Scientist: The target is thioredoxin from Bacteroidota, with this sequence: MKNILTLMLLLFTLGAAASNEEEKTMKATNITKQDFINKVMDYKSNPSEWKYKGDKPAIIDFYASWCGPCRMLAPILDEIAKEYDGKIYVYKVDTEAETELAQLFGIRSIPSILFVPMDGQPMMMQGALPKAELQQVIEEKLIN

The starting minibinder has this sequence: NEIIKILKELLEEQQRLMREEMERRAEEHYEKHGSYHGYYYEIWEYVAVKVILIKMIEELEAQ

Here is the predicted structure of the unmutated complex.
Amino acid sequence: MKNILTLMLLLFTLGAAASNEEEKTMKATNITKQDFINKVMDYKSNPSEWKYKGDKPAIIDFYASWCGPCRMLAPILDEIAKEYDGKIYVYKVDTEAETELAQLFGIRSIPSILFVPMDGQPMMMQGALPKAELQQVIEEKLIN
Amino acid sequence: NEIIKILKELLEEQQRLMREEMERRAEEHYEKHGSYHGYYYEIWEYVAVKVILIKMIEELEAQ
Repeated sequence: MKNILTLMLLLFTLGAAASNEEEKTMKATNITKQDFINKVMDYKSNPSEWKYKGDKPAIIDFYASWCGPCRMLAPILDEIAKEYDGKIYVYKVDTEAETELAQLFGIRSIPSILFVPMDGQPMMMQGALPKAELQQVIEEKLIN
Repeated sequence: NEIIKILKELLEEQQRLMREEMERRAEEHYEKHGSYHGYYYEIWEYVAVKVILIKMIEELEAQ
């Protein structure tokens, strides 16, 4: 009797703790070249025609850890990932670790932000944007 | 190998032409709007050419 009640109370408290961890803030996700191929575009198989593989629009931030403007953009992208959870994917690519992707996209200034709509061509923008302008691009070009 | 050398030269030239065209389009945007702000460009046509050339070089070098 009392042992069963004590066990059930422990299980409820453990469940509450697990629920708290499930409320973690969504964040921009680092992706590798293979992640890009699997989630975005398999350029190894058919490079001539852009064919987006994702089921939601995406933003991809090309960055490096030494880049000051990139570090200022990072928390803004984490806020965007949280606010648009379930509506877009927010990825980031470390250009020092993923040199092939950086070379393919001709990354010469960072940050560079690739906007990936469900339909149509991906679009590149160079430089960091204020949050309000990122939101405007998302609303007008990705979600509309 | 002569074919590989030619392909590497074409890759460098394509990258140069891509950069020149991107700069030209960015300047055209600046002339129209008074800033580079909000400039977006479609990129895949340029990436696709690079991927094709790189694959050809890699296949030849693996032989």

Colleague: All the structures and binding outcomes we discuss are computed predictions, not measurements.

Scientist: True or false: with binder Ala48 to Lys, predicted binding falls below that of the starting design.

Colleague: False; it is predicted to bind about as well. Alanine only grazes target Pro47 and Ser48, and the longer lysine does no more. The starting design remains the parent, the best design so far, from which the next mutant is made.

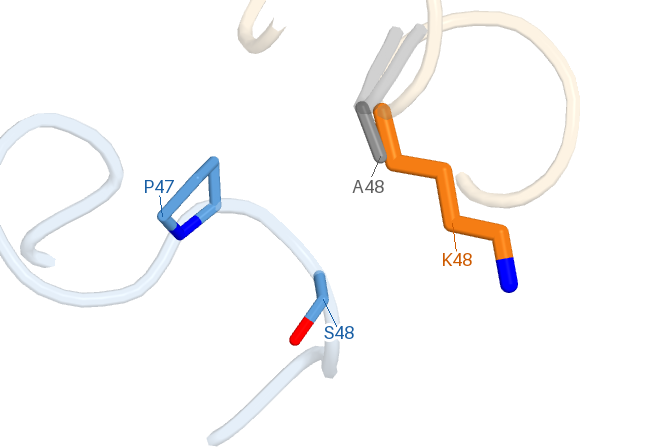
Binder Ala48 to Lys, with the old side chain in gray, the new one in orange, and target Pro47 and Ser48 in blue. Here and below, any dashes link polar atoms that lie close in one sampled model; some don't hold up in repeat predictions, and the text doesn't count them.

Scientist: Do His37 to Lys, Gly38 to Arg and Tyr41 to Ile, all in the binder's loop, improve binding?

Colleague: No, predicted binding stays about the same. Position 37 loses its hydrogen bond to target Glu133, while the new arginine makes one to target Gln136, possibly a fair exchange. Isoleucine gives up tyrosine's packing against target Met124 but keeps the hydrogen bond between their backbones, which needs no particular side chain.

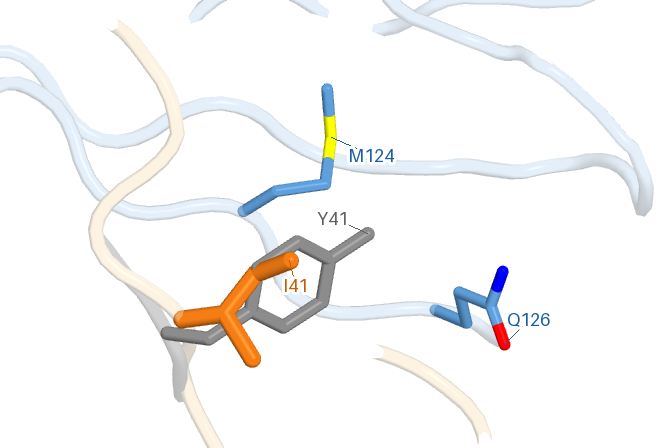
Binder Tyr41 to Ile, with target Met124 and Gln126.

Scientist: Summarise what binder Tyr39 to Met does to binding.

Colleague: Essentially unaltered binding is predicted. Either side chain at this loop position only skims target Met124 and Met125. Elsewhere, binder Met18 gains contact with target Phe105 and Gly106, while binder Ile43 loses its backbone hydrogen bond to target Pro122.

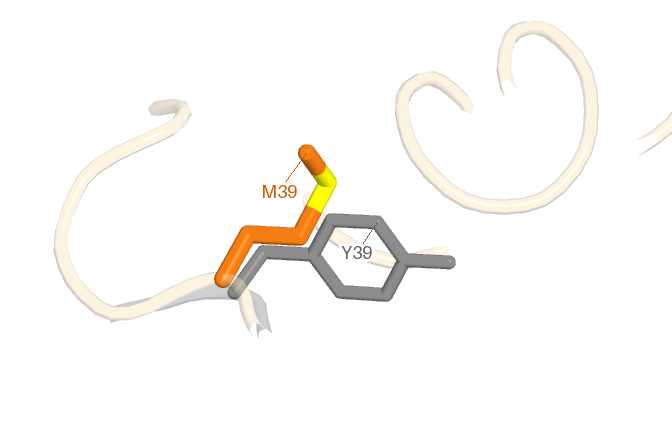
Binder Tyr39 to Met, with no target residue near enough to be drawn.

Scientist: True or false: with Gln15 to His, Tyr40 to Glu and Lys55 to Arg, the binder no longer binds as well as the parent.

Colleague: False; modelled binding is about level. Glutamate in the loop keeps tyrosine's contacts with target Met123 and Met125 but loses Phe115 and Val137. Arginine preserves the hydrogen bond to the backbone of target Lys44 and adds packing against Pro47, which may compensate. The new histidine hardly reaches target Gln103.

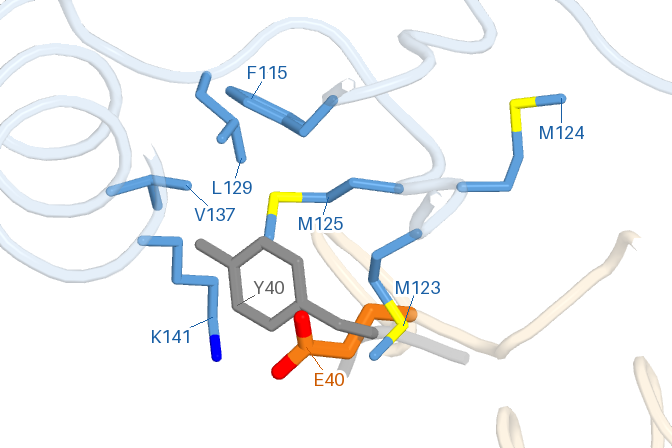
Binder Tyr40 to Glu, with target residues including Phe115, Met123, Met125 and Val137.

Scientist: Do Trp44 to Phe, Val51 to Ile and Ile52 to Tyr, in the binder's second helix, make it bind better?

Colleague: No, predicted binding is far worse, and the binder cannot be placed reliably on the target. In the parent, Trp44 lies against target Met41, Tyr43, Pro47, Trp50, Phe105 and Pro122, and hydrogen-bonds to the Pro47 backbone. Phenylalanine is smaller and lacks the ring NH for such a bond. That is a plausible cause, but binder Val51 and Ile52 also touch target Pro47, so their larger replacements could crowd it.

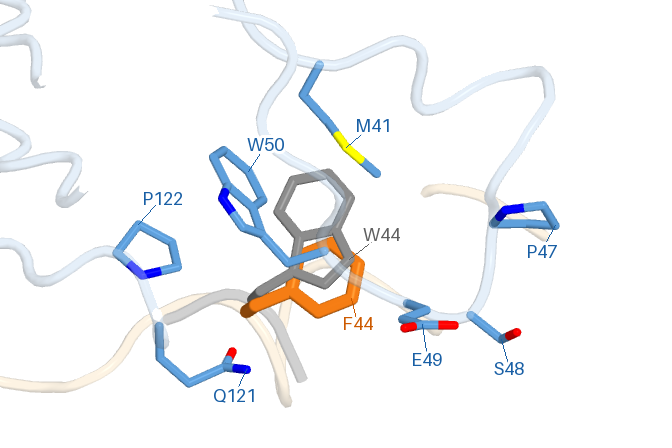
Binder Trp44 to Phe, with target residues including Met41, Pro47, Trp50 and Pro122.

Scientist: Sum up the effect of binder Tyr41 to Ile, Trp44 to Phe and Lys55 to Trp.

Colleague: Greatly reduced binding is predicted, again without a trustworthy bound structure. The isoleucine was tolerated in an earlier mutant, whereas both mutants lacking binder Trp44 fare badly, so suspicion falls on losing that broad ring. The case is unproven, because replacing binder Lys55 may also remove its hydrogen bond to the backbone of target Lys44.

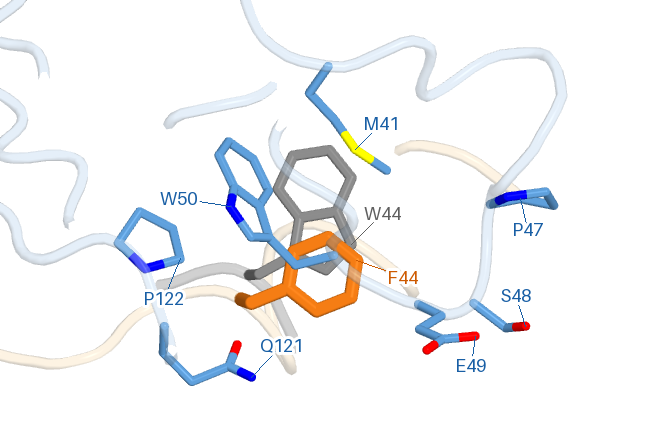
Binder Trp44 to Phe, shown near target Met41, Pro47, Ser48, Trp50 and Pro122.

Scientist: True or false: binder Met18 to Trp, His37 to Asn and Val47 to Tyr weaken binding.

Colleague: True; it is predicted to bind far less well, and its position on the target becomes uncertain. The parent's Val47 sits against target Leu104 and Phe105, and its Met18 just reaches that same phenylalanine. Large rings may not fit there, though the hydrogen bond from binder His37 to target Glu133 is also at risk. The starting design is still the parent.

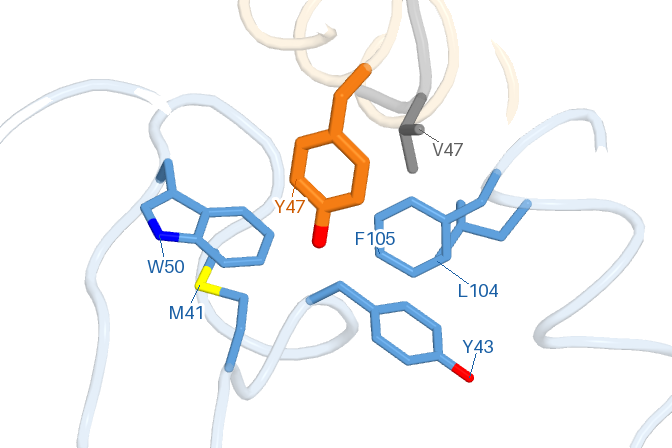
Binder Val47 to Tyr, with target Met41, Tyr43, Trp50, Leu104 and Phe105.

Scientist: Does the binder do better with Met22 to Val, Tyr39 to Phe and Lys55 to Asn?

Colleague: Yes, predicted binding goes up, and this mutant becomes the parent. The contacts do not really explain why. Valine brushes target Gln126, phenylalanine stays at the fringe of target Met124 to Gln126, and asparagine loses lysine's hydrogen bond to the target Lys44 backbone. Binder Ile43 gains packing against target Pro122, but that also happened in the first mutant without benefit.

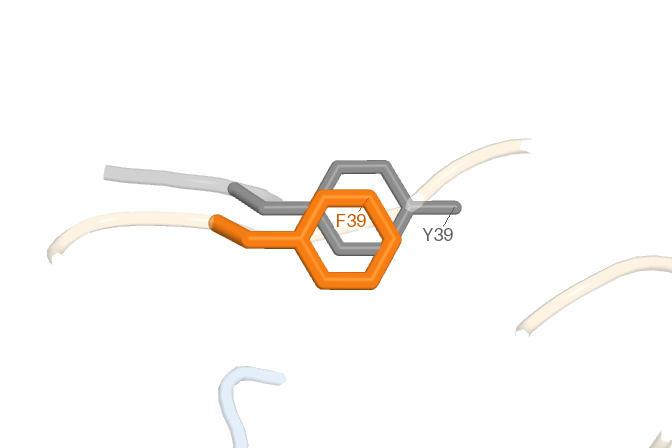
Binder Tyr39 to Phe, with no target residue close enough to appear.

Scientist: Summarise the consequence of binder Val51 to Ala.

Colleague: Enhanced binding is predicted, and the mutation is carried forward. Valine touches target Tyr43, Pro47 and Leu104, while alanine keeps only Tyr43. However, binder Ala48 now meets target Ser48, and binder Ile54 meets target Glu100 and Gln103. The smaller side chain probably lets the second helix settle closer, so its neighbours gain what it gives up.

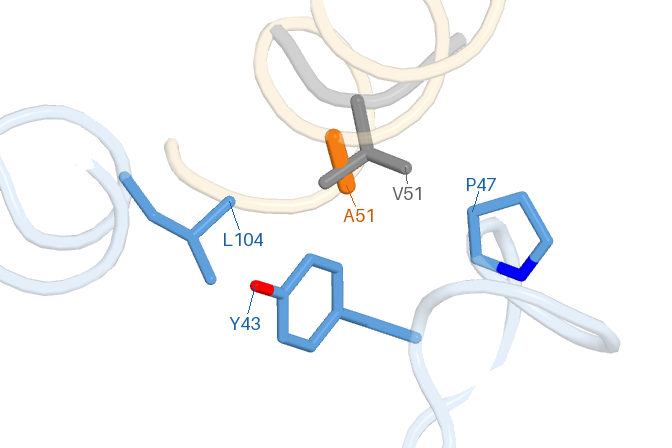
Binder Val51 to Ala, with target Tyr43, Pro47 and Leu104.

Scientist: True or false: with Gln15 to His, Tyr40 to Met and Ile43 to Pro, the binder falls behind the parent.

Colleague: False; it is now predicted to bind better, and all three mutations enter the parent. Histidine rests against target Gln103. Methionine keeps target Met123 and Met125 and exchanges Val137 for Phe115, a flexible nonpolar chain on a nonpolar patch. Proline has no backbone NH and loses the hydrogen bond and packing with target Pro122, but it retains Phe105 and Met124, adds Leu114, and may stiffen the loop. Binder Met18 also gains contact with target Phe105. No single mutation can take the credit.

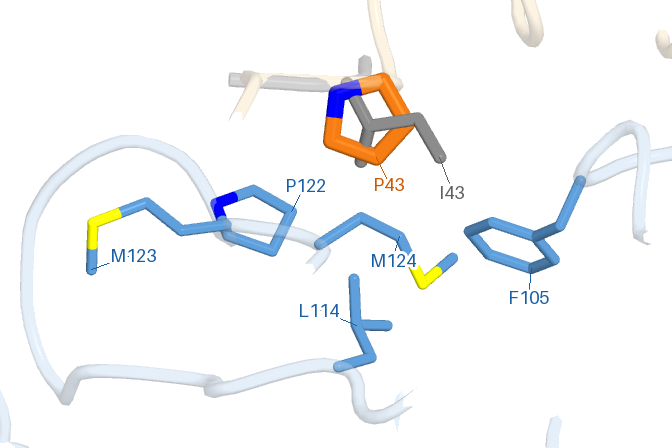
Binder Ile43 to Pro, with target Phe105, Leu114, Pro122, Met123 and Met124.

Scientist: Do binder Met18 to Val, Glu42 to Lys and Ile54 to Ser strengthen binding?

Colleague: No, modelled binding is much worse. Valine loses methionine's hold on target Phe105 and Gly106, serine loses isoleucine's packing against target Glu100 and Leu104, and position 42 shifts from target Gln121 to Met123. A hydrogen bond that binder Asn55 makes to target Lys44 in the current parent also goes. Lost nonpolar contact on both helices is a likely explanation.

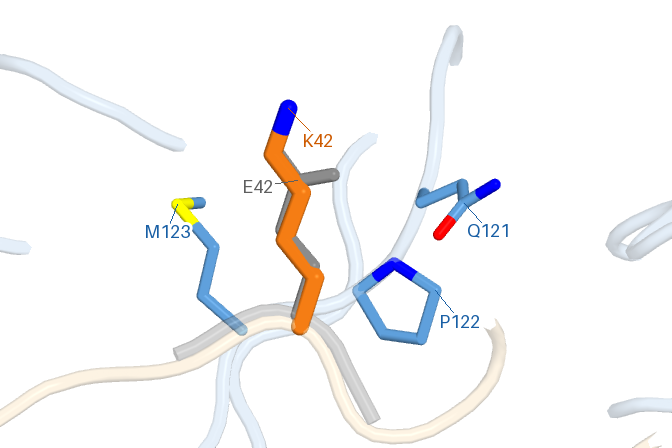
Binder Glu42 to Lys, with target Gln121, Pro122 and Met123.

Scientist: Sum up binding for the mutant with binder Phe39 to Ser, Lys50 to Arg and Ala51 to Arg.

Colleague: Sharply reduced binding is predicted, with no dependable arrangement of the complex. The parent's Ala51 fits against target Tyr43, and since shrinking that position helped, arginine may be too bulky. The hydrogen bonds from binder Lys50 to the backbone of target Gln103 and Leu104 could suffer too, so the cause stays open.

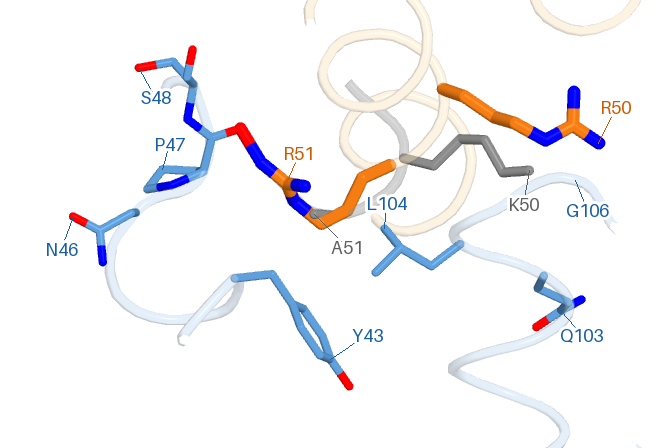
Binder Lys50 to Arg and Ala51 to Arg, with target residues including Tyr43, Pro47, Gln103 and Leu104.

Scientist: True or false: with Met18 to Thr alone, the binder no longer matches the parent.

Colleague: True; it is expected to bind far less well. Methionine reaches from the first helix to target Phe105 and Gly106, whereas threonine makes no lasting contact. This isolates position 18 and agrees with the valine mutant: short, branched side chains apparently cannot span the gap. Size alone may not suffice, since the earlier mutant containing tryptophan here also fared badly.

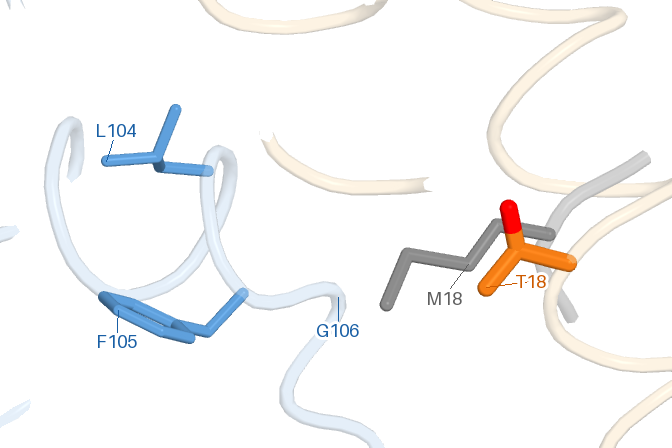
Binder Met18 to Thr, with target Leu104, Phe105 and Gly106.

Scientist: Does binding improve with binder Arg19 to Thr, Ala51 to Met and Asn55 to Phe?

Colleague: No, predicted binding drops steeply. Threonine replaces a like-charge approach to target Arg108 with a hydrogen bond, which looks favorable. But phenylalanine loses asparagine's hydrogen bonds to target Tyr43 and Lys44. Methionine regains the target Pro47 and Leu104 contacts that valine had, while binder Ile52 leaves target Pro47 and binder Ile54 leaves target Glu100. Bulk at position 51 may again be propping the helix away.

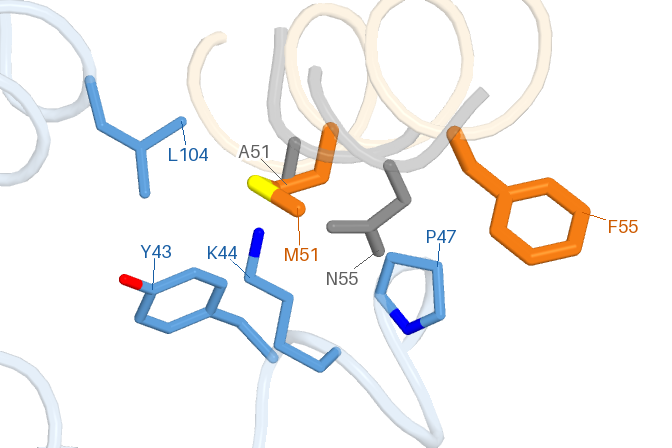
Binder Ala51 to Met and Asn55 to Phe, with target Tyr43, Lys44, Pro47 and Leu104.

Scientist: Summarise the effect of binder Glu23 to Asp.

Colleague: Predicted binding is about unaltered, and the parent keeps glutamate. Both acids form a salt bridge from the first helix to target Arg108, so the shorter one seems to reach well enough.

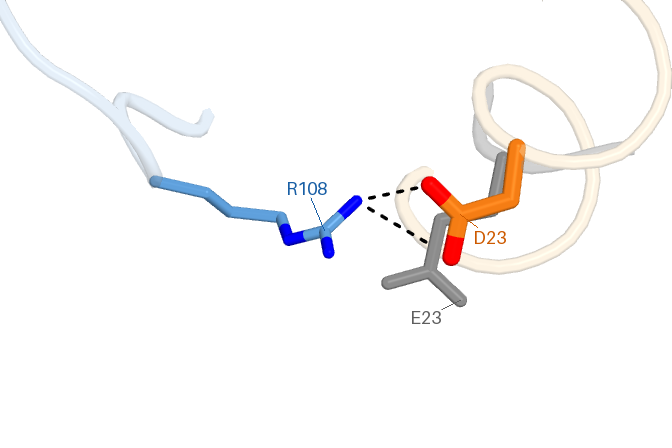
Binder Glu23 to Asp, with target Arg108.

Scientist: True or false: binder Arg19 to Ile, Pro43 to Val and Lys50 to Tyr leave binding weaker than the parent's.

Colleague: True; computed binding is far weaker. Isoleucine still touches target Arg108, without the like charge. Valine restores the backbone hydrogen bond to target Pro122 but loses Leu114 and Met124. Tyrosine lies against target Gln103 and Leu104 without lysine's hydrogen bonds to their backbone, and binder His15 loses its packing on target Gln103. Those losses may outweigh the gains, though their shares cannot be separated.

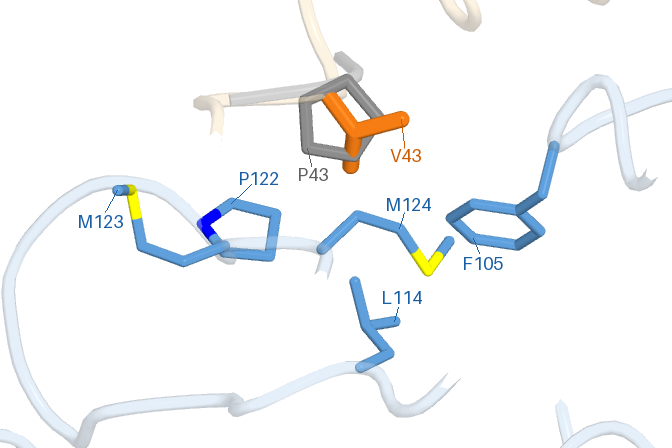
Binder Pro43 to Val, with target Phe105, Leu114, Pro122, Met123 and Met124.

Scientist: Which design is best overall?

Colleague: The current parent, which carries Gln15 to His, Met22 to Val, Tyr39 to Phe, Tyr40 to Met, Ile43 to Pro, Val51 to Ala and Lys55 to Asn. It is predicted to bind far better than the start, with a confidently modelled interface.

Its sequence is: NEIIKILKELLEEQHRLMREEVERRAEEHYEKHGSYHGFMYEPWEYVAVKAILINMIEELEAQ

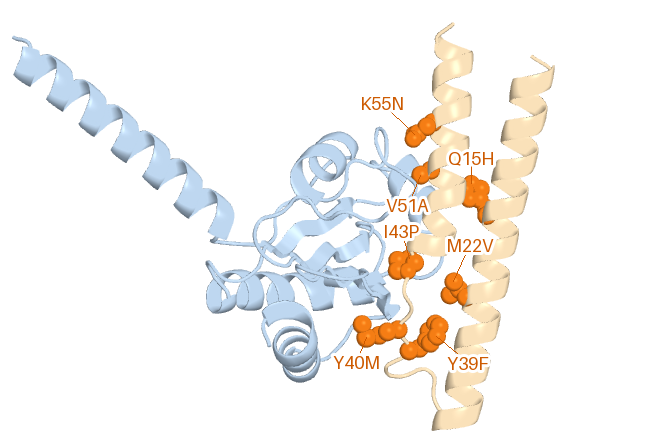
The whole final complex, with the target in pale blue, the binder in pale orange and side chains that differ from the start as orange spheres.

Scientist: So what does this target want from a binder?

Colleague: The predictions favor close nonpolar packing around target Phe105, supplied by the binder's long Met18, compact Pro43 and Val47, and broad Trp44, which also hydrogen-bonds to the target Pro47 backbone. In the loop, binder Met40 covers target Phe115, Met123 and Met125, while the backbone at position 41 pairs with target Met124. A small residue is favored at binder position 51, apparently letting Ala48 and Ile54 reach the surface.

Around that core, the favored design uses polar side chains: binder Lys50 bonds to the backbone of target Gln103 and Leu104, binder Asn55 to target Tyr43 and Lys44, and either acid at position 23 pairs with target Arg108.

Single mutations give the clearest support to methionine at 18 and alanine at 51, so the predictions argue against shortening the first or enlarging the second. Less certainly, because these mutations came in groups, they disfavor shrinking binder Trp44 or Ile54 and putting aromatic rings at 47, 50 or 55.